Target, a PDZ domain-containing protein from Schistosoma: MPRKYYARLCTLQKWENYSGYGFSLQATKGKVGHYISEVDQQSPAFAAGLRDGDYVVEVNGVNIVPNQHQEVVQCILKNPSKVSLLVLDPESKAYFENNSINVSKFMVDIEKVYCPAVNPFTSGQKVNGHNELGHNSI

Starting binder, a nanobody (VHH): QVQLQESGGGLVQAGGSLRLSCAASGSIVSLAVTTWYRQAPGKQREWVATMNVGGDTNYASSVEGRFTLSRDNAKNTVYLQMNSLKPEDTAVYYCNLEDLRGDYWGQGTQVTVSS

A model of the two together, with the target as the first chain:
Amino acid sequence: MPRKYYARLCTLQKWENYSGYGFSLQATKGKVGHYISEVDQQSPAFAAGLRDGDYVVEVNGVNIVPNQHQEVVQCILKNPSKVSLLVLDPESKAYFENNSINVSKFMVDIEKVYCPAVNPFTSGQKVNGHNELGHNSI
Amino acid sequence: QVQLQESGGGLVQAGGSLRLSCAASGSIVSLAVTTWYRQAPGKQREWVATMNVGGDTNYASSVEGRFTLSRDNAKNTVYLQMNSLKPEDTAVYYCNLEDLRGDYWGQGTQVTVSS
Repeated sequence: MPRKYYARLCTLQKWENYSGYGFSLQATKGKVGHYISEVDQQSPAFAAGLRDGDYVVEVNGVNIVPNQHQEVVQCILKNPSKVSLLVLDPESKAYFENNSINVSKFMVDIEKVYCPAVNPFTSGQKVNGHNELGHNSI
Repeated sequence: QVQLQESGGGLVQAGGSLRLSCAASGSIVSLAVTTWYRQAPGKQREWVATMNVGGDTNYASSVEGRFTLSRDNAKNTVYLQMNSLKPEDTAVYYCNLEDLRGDYWGQGTQVTVSS
């Protein structure tokens, strides 16, 4: 069974046949910090295990909690093809804060989730002993 | 839902100026990377200029010093000021916008520079 409270390192990469990462970023109202929202089904964000409400601690190994919204978006988009996000679900965030536990890439109990390099949701083309182009003809 | 409206193209004599606009709806230009590309007849599309989220700009060597990107956040618009235009700048100019959700393209605007 997974631990009840843990950080997740979600590594997203763009797919050739998908536009963008498929999530939104919201500022925490009245406080520093940002959370994930509007995770699109069948997107790189979805495949990397991001969930609505995830709190973002680090972008590509850099703590961005104190940063302004535009600065965080800039960090995420700096590499045009991939990004790693260290995140906490709401329950884990509350637990670590209540117990004064610092969350960083150096924590031992980080669950790592990687978006596949190739879009697993496409009915895309098969060949050589499998299918022709996917069920949806172009 | 994201729409890009390009405008400002037209016919101009060599040495003249044009200002292209890329107005966005459904996405915020200050939270996106905006890139201008151009494509001349019979050629592959080429990179012209990019404005990053923080406002930093980079230009292709063929246009550096003549073209300038700027951004008006209140109008949610990115501009490409094109000065000292040459016949070689004749092309359809395309605006590309990339935010966290997706990658969006305008329809293109024709720029024609006569000698």

Residues are numbered sequentially along each chain, not by an antibody scheme. The site on the target has a helical side (H69 to L77), a hydrophobic patch around F23 and L25, and loops bearing K14, S19 and the acidic E38 and D40. The binder's CDR1 and CDR2 lie against the helix. In its CDR3, L100 rests on the patch, R101 pairs with the two acids, and E98 pairs with target K14.

All structures and effects here come from computed predictions, not from measurements. Each candidate adds mutations to the incumbent, the best binder so far, and is compared with it.

The first candidate changes V to I at position 33 and G to Y at position 102, and is predicted to bind better. In CDR1, I33 packs against target L77 as valine did. In CDR3, glycine only grazed target S19 and G20, whereas tyrosine hydrogen-bonds to target D40. Binder R101 also trades hydrogen bonds to target S24 and E38 for packing on G22 and E38. Either mutation could be responsible, and both enter the incumbent.

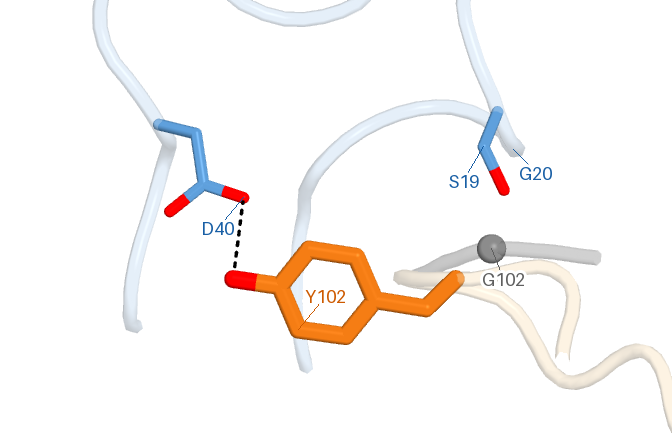
G to Y at position 102 near target S19, G20 and D40, with the old side chain gray, the new one orange and target residues blue. The close-ups each come from a single predicted structure, whose polar contacts are dashed; the text goes by what most predictions agree on, which may be fewer bonds.

Next come L to W at position 100, R to N at position 101 and D to N at position 103. Computed binding drops sharply, and the candidate has no reliable placement on the target. Tryptophan may be too large for leucine's space among target F23, L25, V73, I76 and L77, while N101 lacks the charge for arginine's salt bridges. The effect of N103 cannot be separated out.

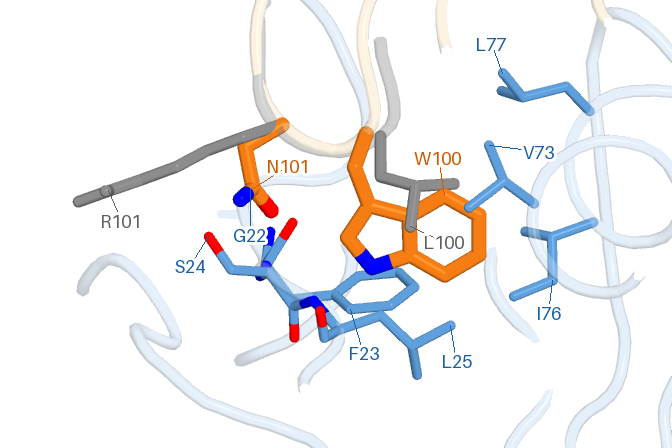
L to W at position 100 and R to N at position 101, overlaid on the incumbent's pose near target F23, L25 and V73.

Changing G to L at position 54, L to I at position 100 and Y to E at position 102 is predicted to weaken binding greatly. No trustworthy complex emerges, so explanations are tentative. Leucine adds bulk where the binder's backbone bonds to target Q74, isoleucine reshapes the hydrophobic contact, and glutamate may repel target D40.

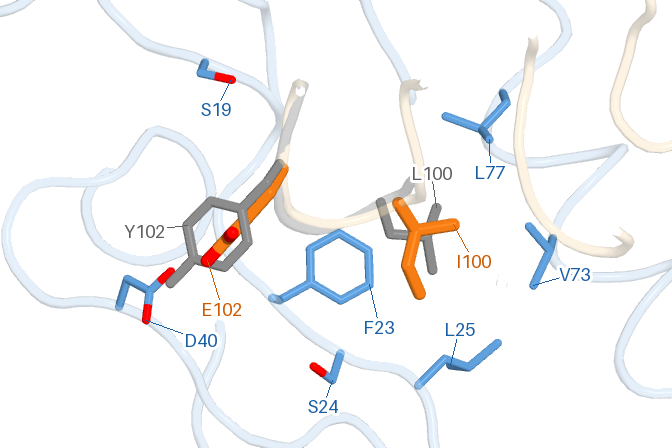
L to I at position 100 and Y to E at position 102, overlaid on the incumbent's pose near target F23, L25 and D40.

With G to H at position 54 and R to K at position 101, the candidate is far inferior by the score. Its position on the target is uncertain. Lysine keeps the positive charge with a shorter reach, and histidine could crowd the approach to target Q74, but this pair cannot tell us which matters.

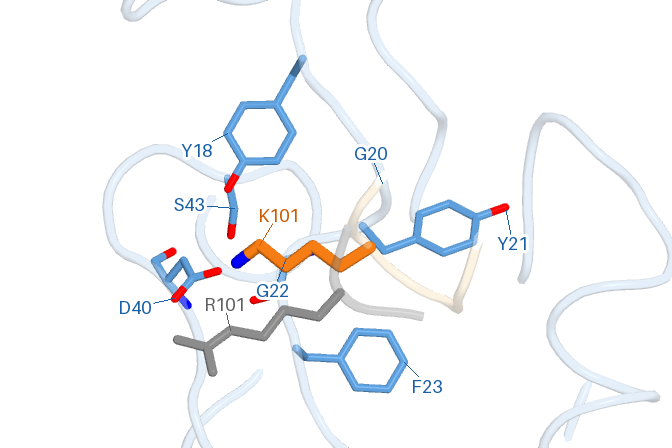
R to K at position 101, overlaid on the incumbent's pose near target G22, F23 and D40.

A candidate with D to Y at position 99 and L to Y at position 100 is predicted to bind much worse. It finds no dependable pose. Binder D99 only brushed target L77, whereas L100 filled the hydrophobic patch, so a rigid, polar-tipped ring at 100 is the likelier difficulty.

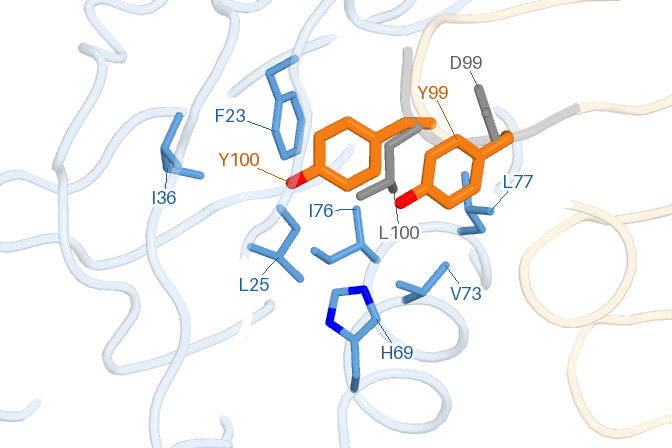
Tyrosines at positions 99 and 100, overlaid on the incumbent's pose near target F23, L25, V73 and L77.

For I to W at position 33 with Y to K at position 102, computed binding falls steeply. The prediction cannot settle on a complex. Lysine gives up tyrosine's hydrogen bond, though its charge ought to suit target D40. Suspicion therefore leans toward the large tryptophan, where isoleucine lay against target L77.

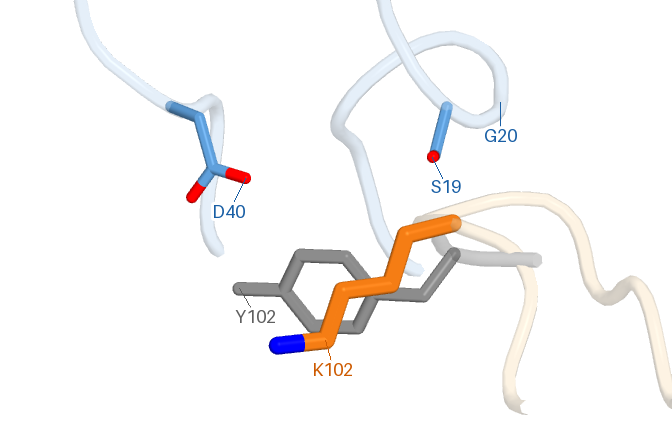
Y to K at position 102 near target S19, G20 and D40.

The single mutation V to L at position 53 is predicted to weaken binding severely, leaving no credible pose. This CDR2 valine packs against target Q70, V73 and Q74 while its backbone bonds to Q70. Leucine is just as hydrophobic but longer, which suggests that shape matters against this helix.

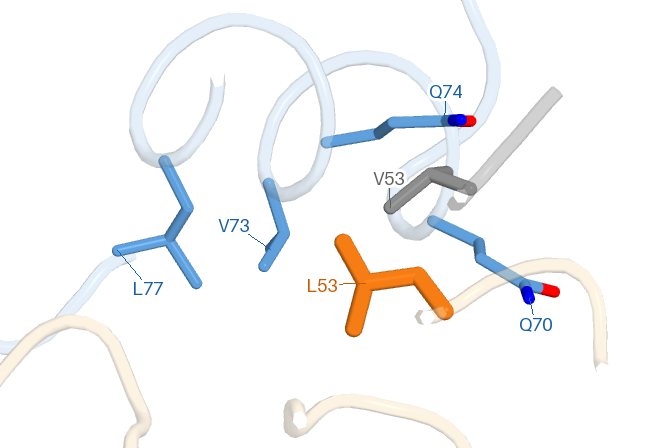
V to L at position 53 near target Q70, V73, Q74 and L77.

Combining S to T at position 30 with R to L at position 101 gives a candidate predicted to bind far worse. Its placement is unresolved. Binder S30 bonds to target Q70 through the backbone, which threonine could preserve. Leucine cannot form salt bridges with target E38 and D40, making it the more plausible cause.

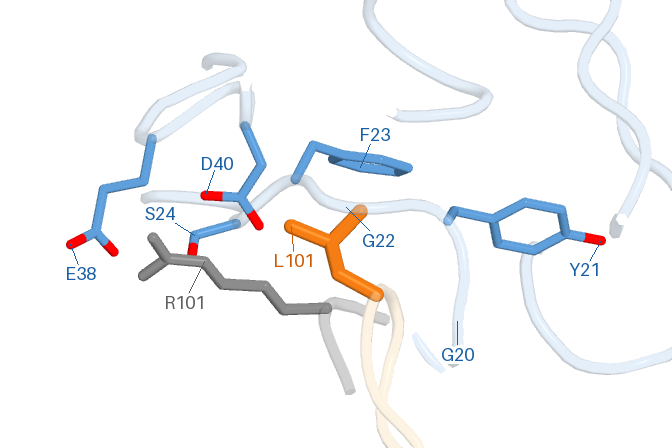
R to L at position 101, overlaid on the incumbent's pose near target F23, E38 and D40.

With L to G at position 31 and L to V at position 100, computed binding goes down a long way. No convincing complex is found. Both mutations remove hydrophobic surface: binder L31 covered target H69, Q70 and V73, and valine probably reaches less deeply toward target F23 and L25.

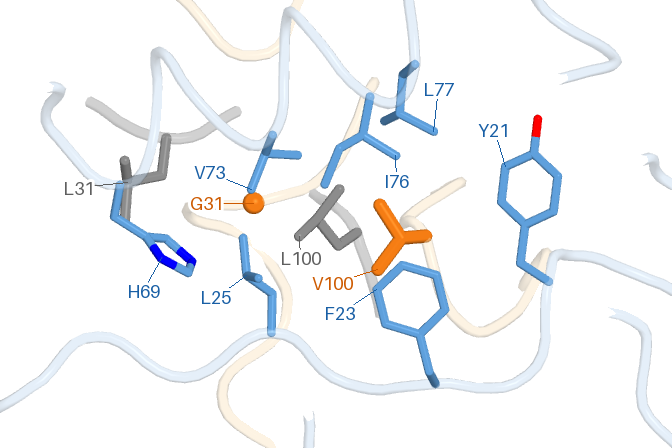
L to G at position 31 and L to V at position 100 near target F23, L25, H69 and V73.

On its own, R to G at position 101 is far inferior by the score, and the pose becomes unreliable. Arginine supplied packing and salt bridges, while its backbone bonded to that of target G22 and F23. Glycine removes the side chain and may also loosen this stretch of CDR3.

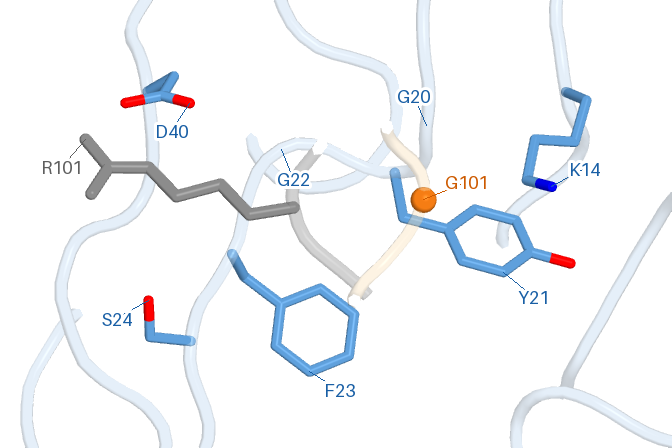
R to G at position 101, overlaid on the incumbent's pose near target G22, F23 and D40.

Another lone mutation, L to P at position 100, is predicted to bind much worse, with no well-defined complex. Besides filling the patch, leucine forms a backbone hydrogen bond with target Y21. Proline has less reach, lacks an amide hydrogen and constrains the loop, so it could disturb both roles.

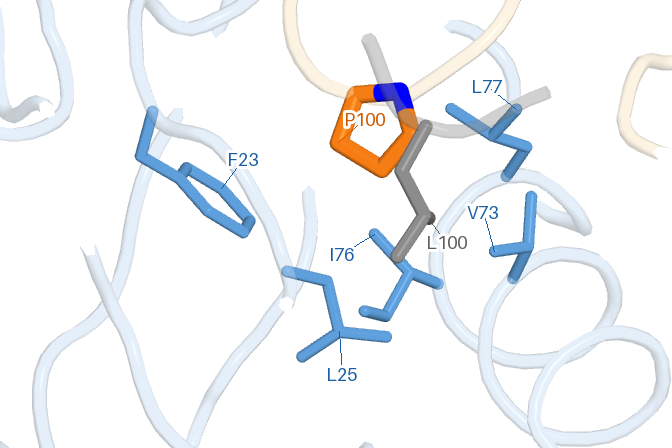
L to P at position 100 near target F23, L25, V73, I76 and L77.

Changing D to Q at position 103 is predicted to strengthen binding greatly. Aspartate's backbone hydrogen bond to target S19 gives way to packing on that residue. Binder R101 now packs on target D40, while Y102 no longer bonds to it. These shifts hardly explain so large a gain, but shedding a negative charge may help at a site with acidic residues. The candidate becomes the incumbent.

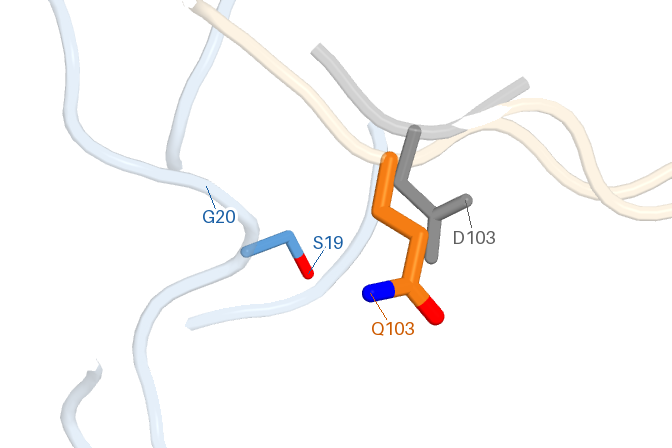
D to Q at position 103 near target S19 and G20.

With S to T at position 30, R to K at position 101 and Y to R at position 102, computed binding goes up. Binder T30 retains the backbone bond to target Q70. K101 keeps the salt bridge to target D40 and exchanges the one to E38 for a backbone contact. Where tyrosine now made little contact, R102 packs on target S19 and also pairs with D40. Binder Q103 gains a backbone bond to S19.

The extra positive charge plausibly helps, although no mutation is isolated. T30 and K101 are evidently tolerated here, hinting that their partners caused the earlier losses. All three pass into the incumbent.

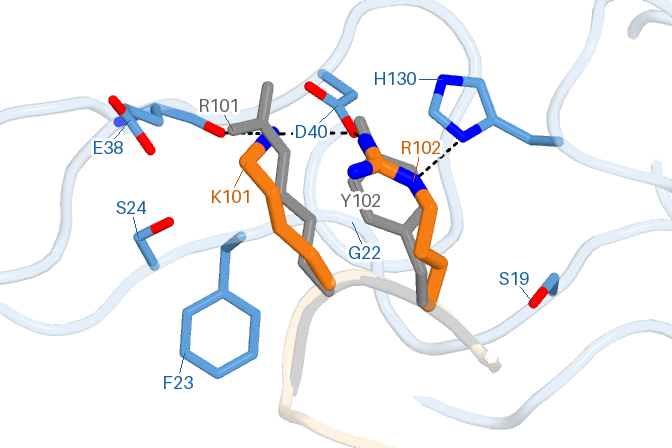
R to K at position 101 and Y to R at position 102 near target S19, F23, E38 and D40.

The pair G to N at position 54 and L to Y at position 100 is predicted to bind far worse, without a dependable pose. As before, tyrosine may fit poorly among the target's hydrophobic side chains. Asparagine could also disturb the binder's backbone bond to target Q74.

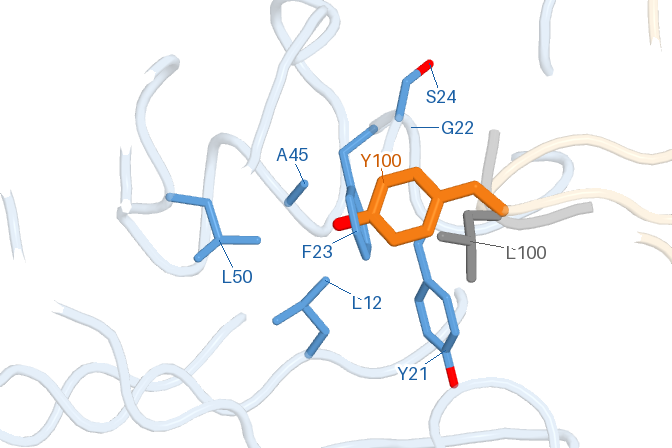
L to Y at position 100, overlaid on the incumbent's pose near target Y21, G22 and F23.

A candidate with V to P at position 53, G to K at position 54 and D to E at position 99 is much inferior by the score. Proline keeps the backbone bond to target Q70 but loses valine's packing on Q70 and V73. Lysine keeps the bond to target Q74 and adds packing along the helix, while E99 stays peripheral. Binder R102 loses its packing on target S19. The new contacts apparently do not repay the losses.

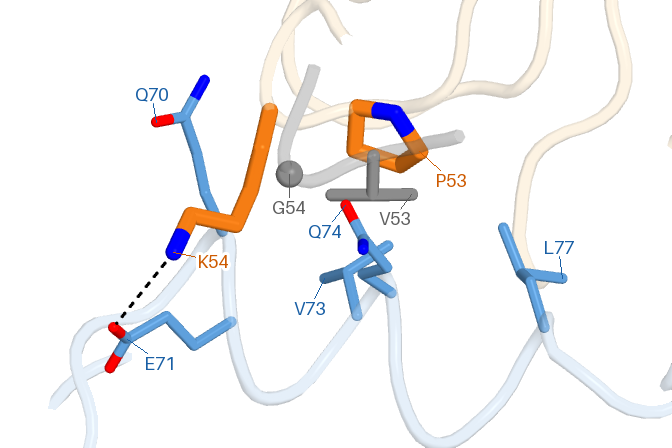
V to P at position 53 and G to K at position 54 near target Q70, E71, V73 and Q74.

Changing E to D at position 98, D to S at position 99 and L to E at position 100 is predicted to weaken binding drastically. The binder adopts a different pose. Its D98 pairs with target R51 instead of K14, S99 grazes target F46, and E100 meets target Q41, Q42 and F46. Burying a charge in the hydrophobic patch would be costly, which may explain the move.

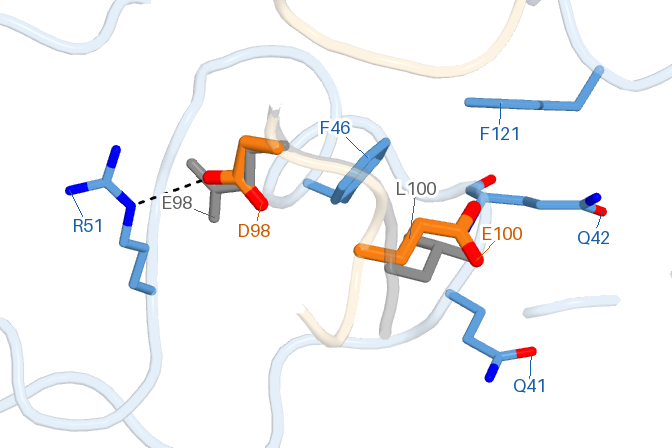
L to E at position 100 and E to D at position 98 near target Q41, F46 and R51, with the incumbent overlaid on the candidate's pose.

The best design overall carries T30, I33, K101, R102 and Q103. It is predicted to bind far better than the starting nanobody, and its interface is modelled with confidence.

Final binder: QVQLQESGGGLVQAGGSLRLSCAASGSIVTLAITTWYRQAPGKQREWVATMNVGGDTNYASSVEGRFTLSRDNAKNTVYLQMNSLKPEDTAVYYCNLEDLKRQYWGQGTQVTVSS

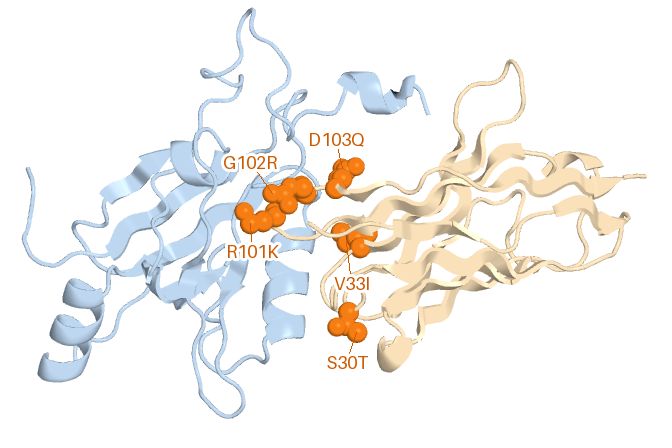
The final complex, with the target pale blue, the binder pale orange and side chains that differ from the start as orange spheres.

The predictions favor a binder with leucine at 100, filling the target's hydrophobic patch while its backbone pairs with target Y21 and G22. Every candidate replacing it fares much worse, although only proline is tested alone. Against the target helix, they favor modest aliphatic side chains in binder L31, I33 and V53, with G54 left unchanged. Toward the target loops, they favor positive side chains at 101 and 102 facing D40, neutral glutamine at 103 beside S19, and glutamate retained at 98 opposite K14.

The clearest changes to avoid are leucine at 53, proline at 100 and glycine at 101. Evidence from combined mutations also cautions against added bulk at 33 or 54, rings or charges at 100, other uncharged residues at 101, and an acid at 102.